# Tuning a nanobody against a putative pre-16S rRNA nuclease

The target was a putative pre-16S rRNA nuclease from Candidatus Daviesbacteria.

Target sequence, possibly one domain of the protein: MKYLGVDFGLKKIGLAISEGSFATPFEVLHIKNKKDALQKILQVVEKEEINEIIMGLPDSGIRFKILKFANKLRLIASVKIVEETLTSHNAKRQMIETGLGKKKRTEEDAYSAALILQDYLDNL

Starting nanobody, numbered sequentially rather than by an antibody scheme: QVQLVESGGGLVRTGGSLRLSCAASGSIEFDYLFKWYRQAPGLQREWIATIFEGDLIAYASSVEGRFTGSRENEETVYLYLNNLEPEDTAVYYCEVRLGIGLPMYWGQGTQVTVSS

Here is the predicted structure of the unmutated complex.
């Protein structure tokens, strides 16, 4: 069972991959629009043979946009939504910022995706 | 219920080109996800291309740059095979998926043979 963790953003999307019980940061997609995002994720899903997408849903202002995007993704793979509380989301971001330092901020979204995916895997 | 018919296969020399088509019959009230696969003798079925939501297309690395997918209409897709090599010899299959948890449909395949 191969999983793709997704941390959705309007300009950047963080990706993480797991083939077992451990999630690994995979890639950060820089996107122009929603169609571009779908195309790039489709490439990853097919090339990496992803069975299930795990998508974080923070208690934030882009929640509706995330749900709409997840519905489109369901045409190409199984999608599970994992709810994030504001406290949990902020704690994960704070851990990433503290652990990565300033020079690694461009990788932050992939680490966030790995944390989302790892949390899902730990609760199976 | 959806039925699929692949066509356009044949015998071609190395460097040649073919156009495969896949026609689906049935109601098209939902977006179809079309995939192309191939299977050479003694090998497992290999994914080649996916056509998703109109012109959104993904390719396997083995055919990227040589094969081009397109959608004619809601029921028909094409796969243009260019710069064919003997290793491309296989039966080419079309798959249609209506959505996760819904039935998938396969055609009977069309033979492509590339001679040296």
């Amino acid at each position: 069972m191969k999983y793709l963790g997704v941390d959705f953003g309007l300009k950047k999307i963080g990706l993480a991959i797991s083939e077992g019980s451990f999630a690994t940061p995979f890639e950060v997609l820089h996107i122009k629009n929603k169609k571009d995002a779908l195309q790039k994720i489709l490439q990853v899903v097919e090339k990496e043979e992803i069975n299930e997408i795990i998508m974080g849903l923070p208690d934030s202002g882009i929640r509706f946009k995330i749900l709409k995007f997840a519905n489109k993704l369901r045409l190409i793979a199984s999608v599970k939504i994992v709810e994030e509380t504001l406290t949990s989301h902020n704690a994960k971001r704070q851990m990433i910022e503290t652990g990565l330092g300033k020079k690694k901020r461009t990788e932050e979204d992939a680490y966030s995706a790995a944390l989302i995916l790892q949390d899902y895997l730990d609760n199976l | 219920q959806v039925q699929l018919v692949e066509s356009g296969g044949g015998l071609v020399r190395t460097g040649g080109s073919l156009r495969l088509s896949c026609a689906a019959s049935g109601s098209i009230e939902f977006d179809y996800l079309f995939k192309w696969y191939r299977q050479a003798p003694g090998l497992q079925r290999e994914w080649i291309a996916t056509i998703f939501e109109g012109d959104l297309i993904a390719y396997a690395s083995s055919v990227e740059g040589r094969f081009t997918g397109s959608r004619e209409n809601e029921e028909t897709v094409y796969l243009y095979l260019n710069n064919l090599e003997p290793e491309d010899t296989a039966v080419y299959y079309c798959e249609v998926r209506l959505g996760i948890g819904l039935p998938m449909y396969w055609g009977q395949g069309t033979q492509v043979t590339v001679s040296s």

All structures and binding effects described here are computed predictions, not measurements.

## Round 1: Positions 33, 59 and 100

Replacing the binder's Leu33 with Ile, Tyr59 with Phe and Ile100 with Thr gave a lower-ranking design. Neither it nor the starting nanobody could be placed reliably on the target, so contacts offered no explanation. The start remained the reference, the running best on which each round built.

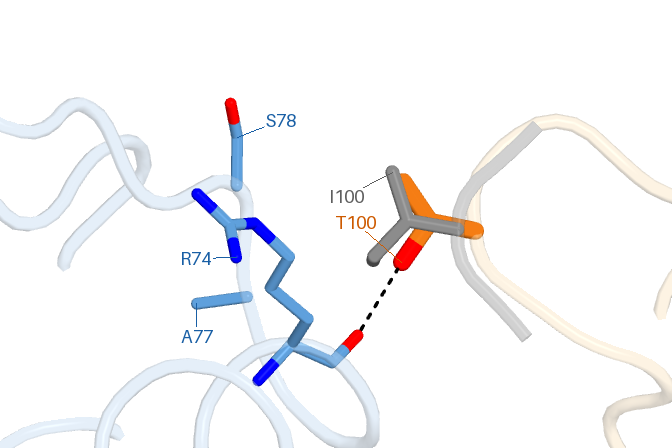
Ile100 to Thr near target Arg74, Ala77 and Ser78, with the old side chain gray, the new one orange and target residues blue. Here and below, any dashes link polar atoms that lie close in one sampled model; the description keeps to bonds found in a majority of the models.

## Round 2: Positions 56, 57 and 59

Three CDR2 replacements, Leu56 to Phe, Ile57 to Thr and Tyr59 to Pro, together ranked lower. The placement was again uncertain. Proline removes a backbone hydrogen-bond donor, but nothing singled it out as the cause.

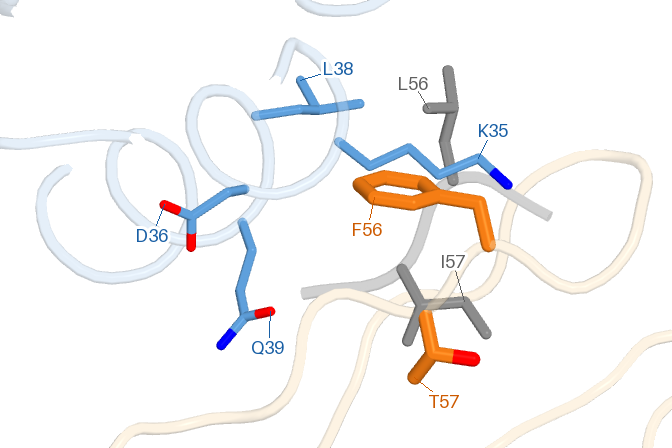
Leu56 to Phe and Ile57 to Thr near target Lys35, Leu38 and Gln39, with the old binder overlaid on the new pose.

## Round 3: Position 101

Gly101 to Ser, in CDR3, left the ranking about level. The added hydroxyl found no lasting partner on the target, and the reference was unchanged.

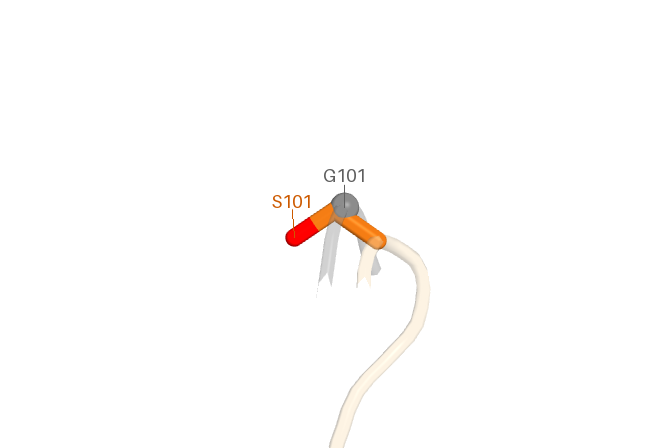
Gly101 to Ser, with no target residue near enough to show.

## Round 4: Position 100

Ile100 to Arg ranked higher and became the reference. Unlike the start, this design had a credible position on the target, yet the new CDR3 arginine only grazed target Arg74. Trading an exposed hydrophobic side chain for a water-friendly one may have helped, but so light a contact between like charges did not explain the gain.

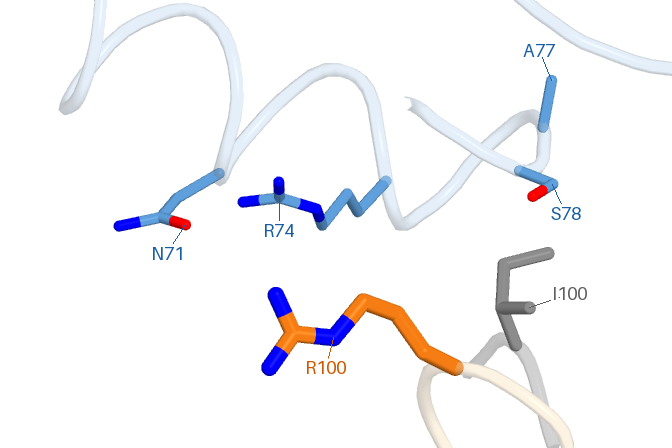
Ile100 to Arg near target Asn71, Arg74, Ala77 and Ser78.

## Round 5: Position 58

With Ala58 to Leu, the design ranked far lower and lost its defined placement. This CDR2 alanine had rested against Leu42 and Gln43 on a target helix. Its methyl group probably allowed a close approach that left no room for leucine.

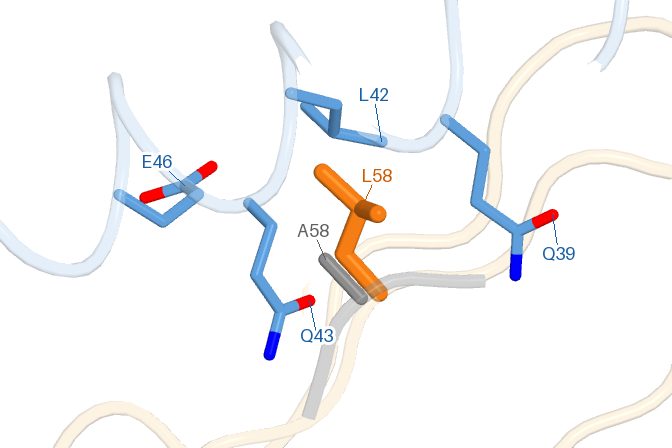
Ala58 to Leu near target Leu42, Gln43 and Glu46, with the variant overlaid on the earlier pose.

## Round 6: Position 55

Asp55 to Thr also ranked much lower. The CDR2 aspartate had lain against the target's Lys35 and formed a salt bridge with it. Neutral threonine could not supply that charge pairing, a likely reason the pose became unreliable.

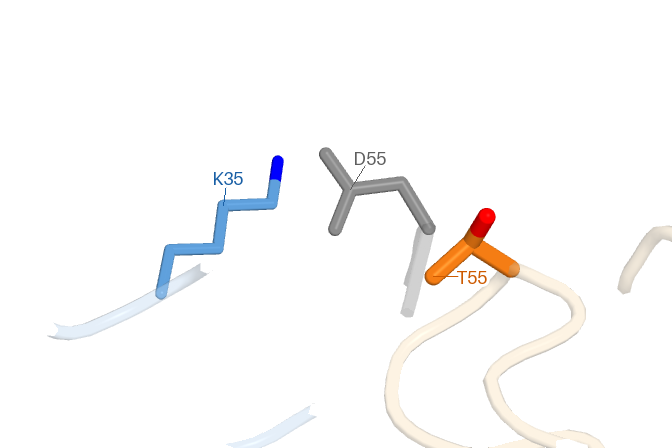
Asp55 to Thr beside target Lys35.

## Round 7: Positions 35, 58 and 59

The binder's Lys35 to Arg, Ala58 to Asn and Tyr59 to His sent the ranking far down, leaving no dependable pose. In the reference, this CDR1 lysine paired with target Glu46, Ala58 sat against the helix, and Tyr59's backbone hydrogen-bonded to target Gln43. Round 5 made crowding at position 58 a suspect, though the effects could not be separated.

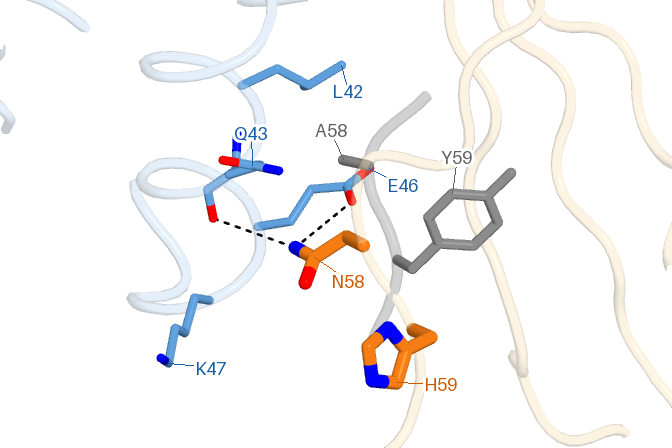
Ala58 to Asn and Tyr59 to His near target Leu42, Gln43, Glu46 and Lys47.

## Round 8: Position 52

A far lower ranking followed Phe52 to Pro. The aromatic ring in CDR2 had covered target Leu75, whereas the variant had no settled placement. Proline both shrinks the hydrophobic surface and constrains the backbone, and either could have hurt.

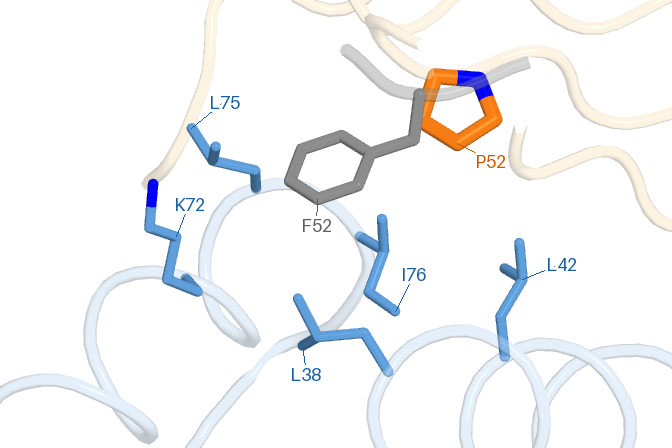
Phe52 to Pro near target Leu38, Leu42, Leu75 and Ile76.

## Round 9: Positions 33, 56 and 97

Leu33 to Ile, Leu56 to Tyr and Arg97 to Leu ranked much lower as a set, with an uncertain pose. Leu33 in CDR1 had met target Ile76, and Leu56 had fitted against target Leu38 and Gln39, while Arg97 had no regular contact. Reshaping either leucine might have spoiled the fit, but an indirect effect of losing Arg97 was also possible.

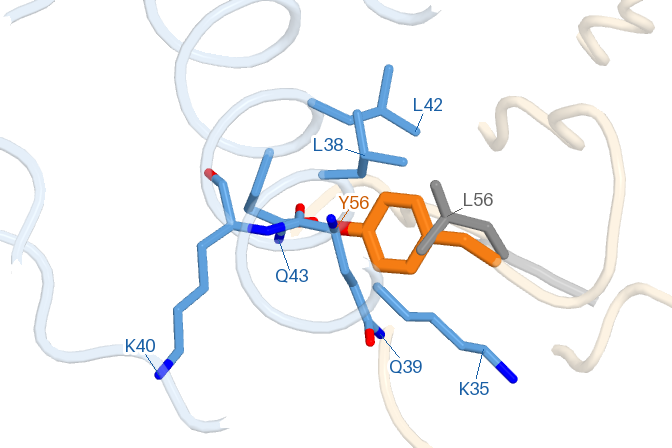
Leu56 to Tyr near target Lys35, Leu38, Gln39 and Leu42, with the variant overlaid on the earlier pose.

## Round 10: Position 55

Asp55 to Phe ranked lower, though by less than threonine had. The salt bridge to target Lys35 was again impossible and the placement unreliable. With both a small polar residue and a large aromatic one falling short, the negative charge looked like the important feature.

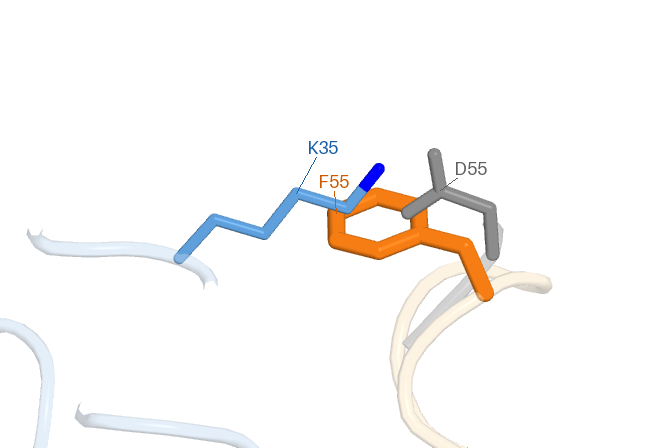
Asp55 to Phe beside target Lys35.

## Round 11: Position 56

Changing Leu56 to Ile produced a higher-ranking design and a new reference. Isoleucine kept the contacts with target Leu38 and Gln39 and added one with target Lys35, although the binder's Asp31 eased away from target Leu75. The two side chains are the same size, so branching nearer the backbone probably suited this stretch of helix better.

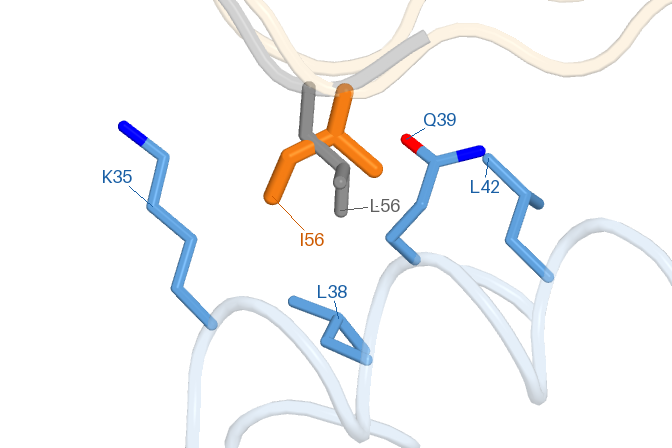
Leu56 to Ile near target Lys35, Leu38, Gln39 and Leu42.

## Round 12: Positions 31, 54 and 99

Asp31 to Pro, Gly54 to Ser and Gly99 to Val ranked higher together, and all were carried forward. Gly99 in CDR3 had only skimmed target Arg74 and Leu75, but valine settled against Leu75, Ile76 and Ala77, where a target helix gives way to a loop. Pro31 lacked even the aspartate's faint touch on Leu75, and position 54 stayed out of contact.

The gain came despite losing the salt bridge from binder Glu53 to target Lys72 and Ile56's contact with target Gln39. Valine's hydrophobic contact was a plausible cause, but it was never tested alone.

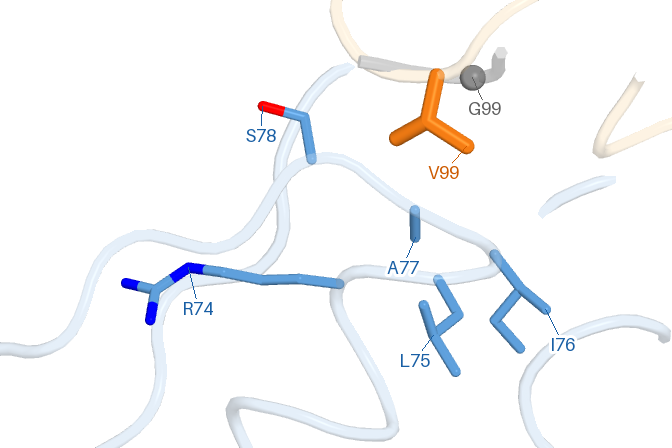
Gly99 to Val near target Arg74, Leu75, Ile76 and Ala77.

## Round 13: Position 103

On its own, Pro103 to Val ranked lower. Neither residue made a persistent target contact, but Val99 lost its hold on target Ile76 and Ala77. The proline may have been shaping this version of CDR3 from a distance.

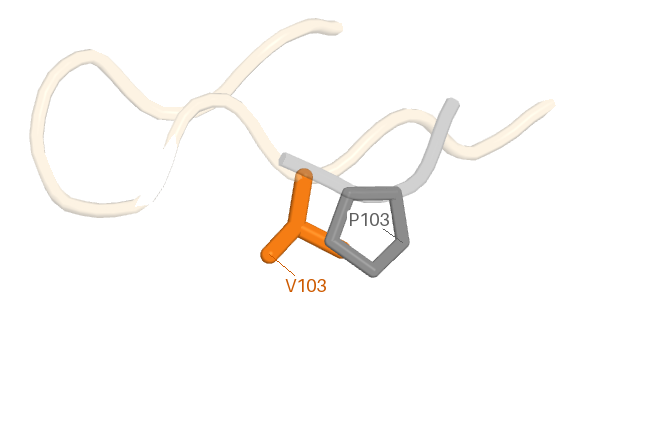
Pro103 to Val, with no target residue in range.

## Round 14: Positions 33, 50 and 99

The ranking fell sharply with Leu33 to Trp, Thr50 to Lys and Val99 to Ile, and the pose became doubtful. Thr50 in CDR2 had hydrogen-bonded to target Glu46, Leu33 had brushed target Ile76, and Val99 had sat on the patch around it. Every replacement added bulk, so crowding was plausible, even though lysine's charge would seem to suit Glu46.

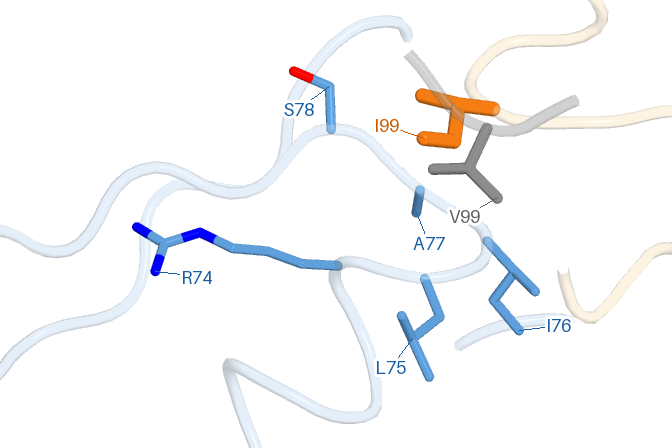
Val99 to Ile near target Leu75, Ile76 and Ala77.

## Round 15: Positions 50, 57 and 59

Thr50 to Ser, Ile57 to Leu and Tyr59 to His ranked far lower. Yet serine kept the hydrogen bond to target Glu46 and also reached Leu42, while positions 57 and 59 kept their backbone bonds to target Gln39 and Gln43.

Elsewhere, binder Ala58 lost target Glu46, Val99 lost Ile76, and Glu64 lost its salt bridge to Lys47. In exchange, binder Tyr32 met target Leu75, the binder's Lys35 pressed against Glu46, and Glu53 paired with Lys72 again. This suggested a subtle shift in fit, but did not clearly account for so large a drop.

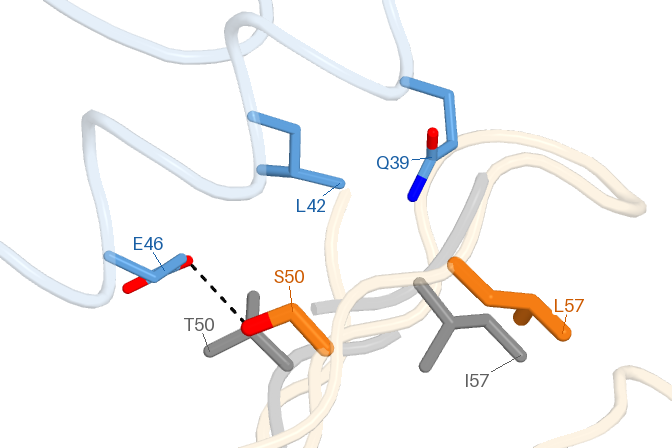
Thr50 to Ser and Ile57 to Leu near target Gln39, Leu42 and Glu46.

## Round 16: Positions 101, 102 and 103

Gly101 to Ser, Leu102 to Gly and Pro103 to Val ranked higher, and this design took over as the reference. None of these CDR3 positions had a steady target contact before or after, but Phe30 and Pro31 in CDR1 now lay against target Leu75, suggesting an indirect effect on loop arrangement.

In earlier designs, Ser101 alone had been neutral and Val103 alone unfavorable. The difference could have come from Gly102 or from the combination.

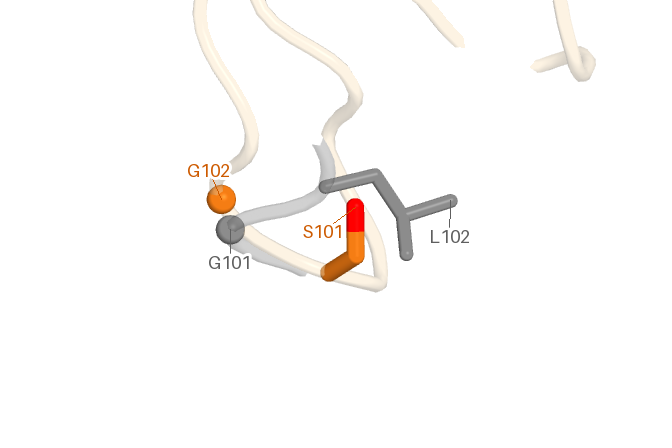
Gly101 to Ser and Leu102 to Gly, with no target residue close enough to appear.

## Round 17: Position 35

The binder's Lys35 to Arg ranked about the same, so lysine stayed. Both side chains formed the salt bridge with target Glu46, suggesting that charge mattered more than shape here. It also hinted that the other replacements had caused round 7's drop.

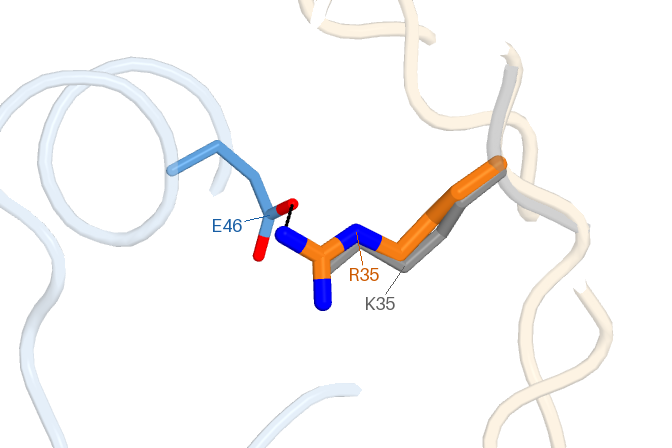
Binder Lys35 to Arg beside target Glu46.

## Round 18: Position 56

Ile56 to Arg put the design far lower in the ranking, with no trustworthy placement. Isoleucine had nestled against target Lys35 and Leu38. A long, positive side chain was probably a poor neighbor for both the hydrophobic leucine and the like-charged lysine.

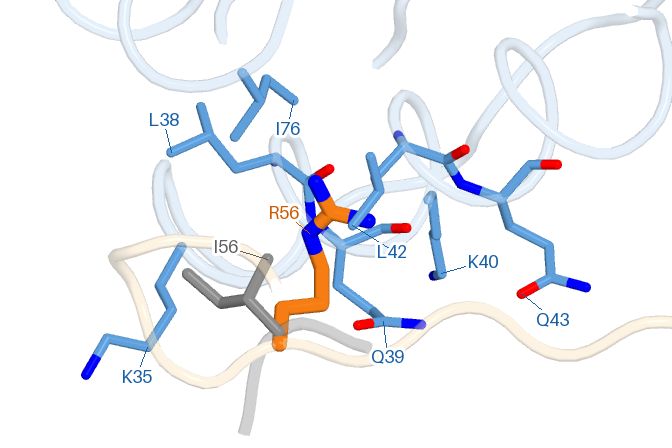
Ile56 to Arg near target Lys35, Leu38 and Gln39, with the variant overlaid on the earlier pose.

## Round 19: Position 31

Pro31 to Phe ranked much lower. Proline had touched target Leu75, but the larger ring found no stable contact, and neighboring Phe30 lost Leu75 too. Binder Trp47 and Ala58 lost contact with target Lys47 and Glu46, respectively, though Glu53 regained its bridge to Lys72. Proline's rigidity may have been holding this CDR1 against the target.

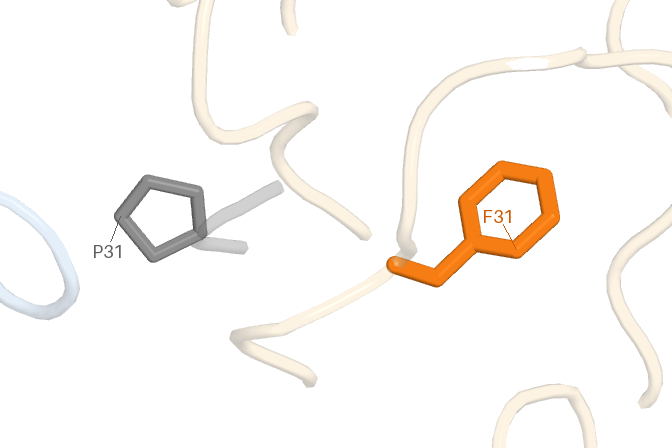
Pro31 to Phe, with the old binder overlaid on the new pose and no target residue near enough to show.

## What this target wants from a binder

The round 16 design was the best overall, ranking far higher than the start, with a confidently predicted interface. It carried Pro31, Ser54, Ile56, Val99, Arg100, Ser101, Gly102 and Val103.

Final sequence: QVQLVESGGGLVRTGGSLRLSCAASGSIEFPYLFKWYRQAPGLQREWIATIFESDIIAYASSVEGRFTGSRENEETVYLYLNNLEPEDTAVYYCEVRLVRSGVMYWGQGTQVTVSS

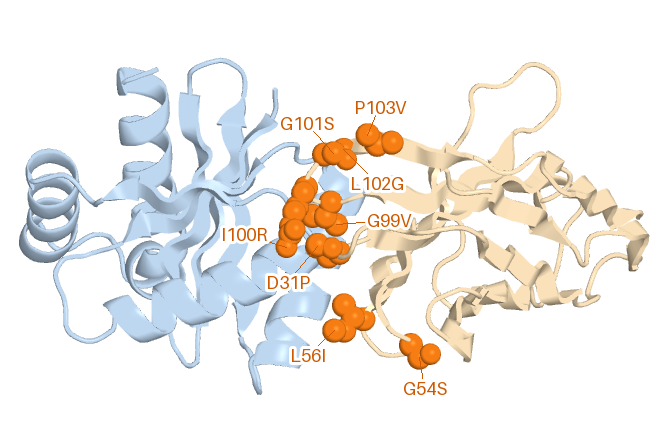
The final complex, with the target pale blue, the binder pale orange and side chains that differ from the start as orange spheres.

The predictions favored hydrophobic cover for target Leu75, Ile76 and Ala77, supplied by the binder's Phe30, Pro31, Leu33, Phe52 and Val99. Along the target helix from Lys35 to Lys47, they favored a compact CDR2, with branched, nonpolar Ile56, small Ala58, and backbone hydrogen bonds from Ile57 and Tyr59 to target Gln39 and Gln43.

They also favored complementary charges: binder Asp55 opposite target Lys35, and lysine or arginine at binder position 35 opposite target Glu46. Binder Thr50 and framework Trp47 hydrogen-bonded to that same glutamate. Framework Ser61 and Glu64 engaged target Lys47, though no framework position was varied. Arg100 and the replacements at 101 to 103 improved the ranking with little or no direct contact.

The predictions argued against extra bulk at 58, an uncharged residue at 55, arginine at 56, proline at 52, phenylalanine at 31, and valine at 103 without the accompanying loop changes.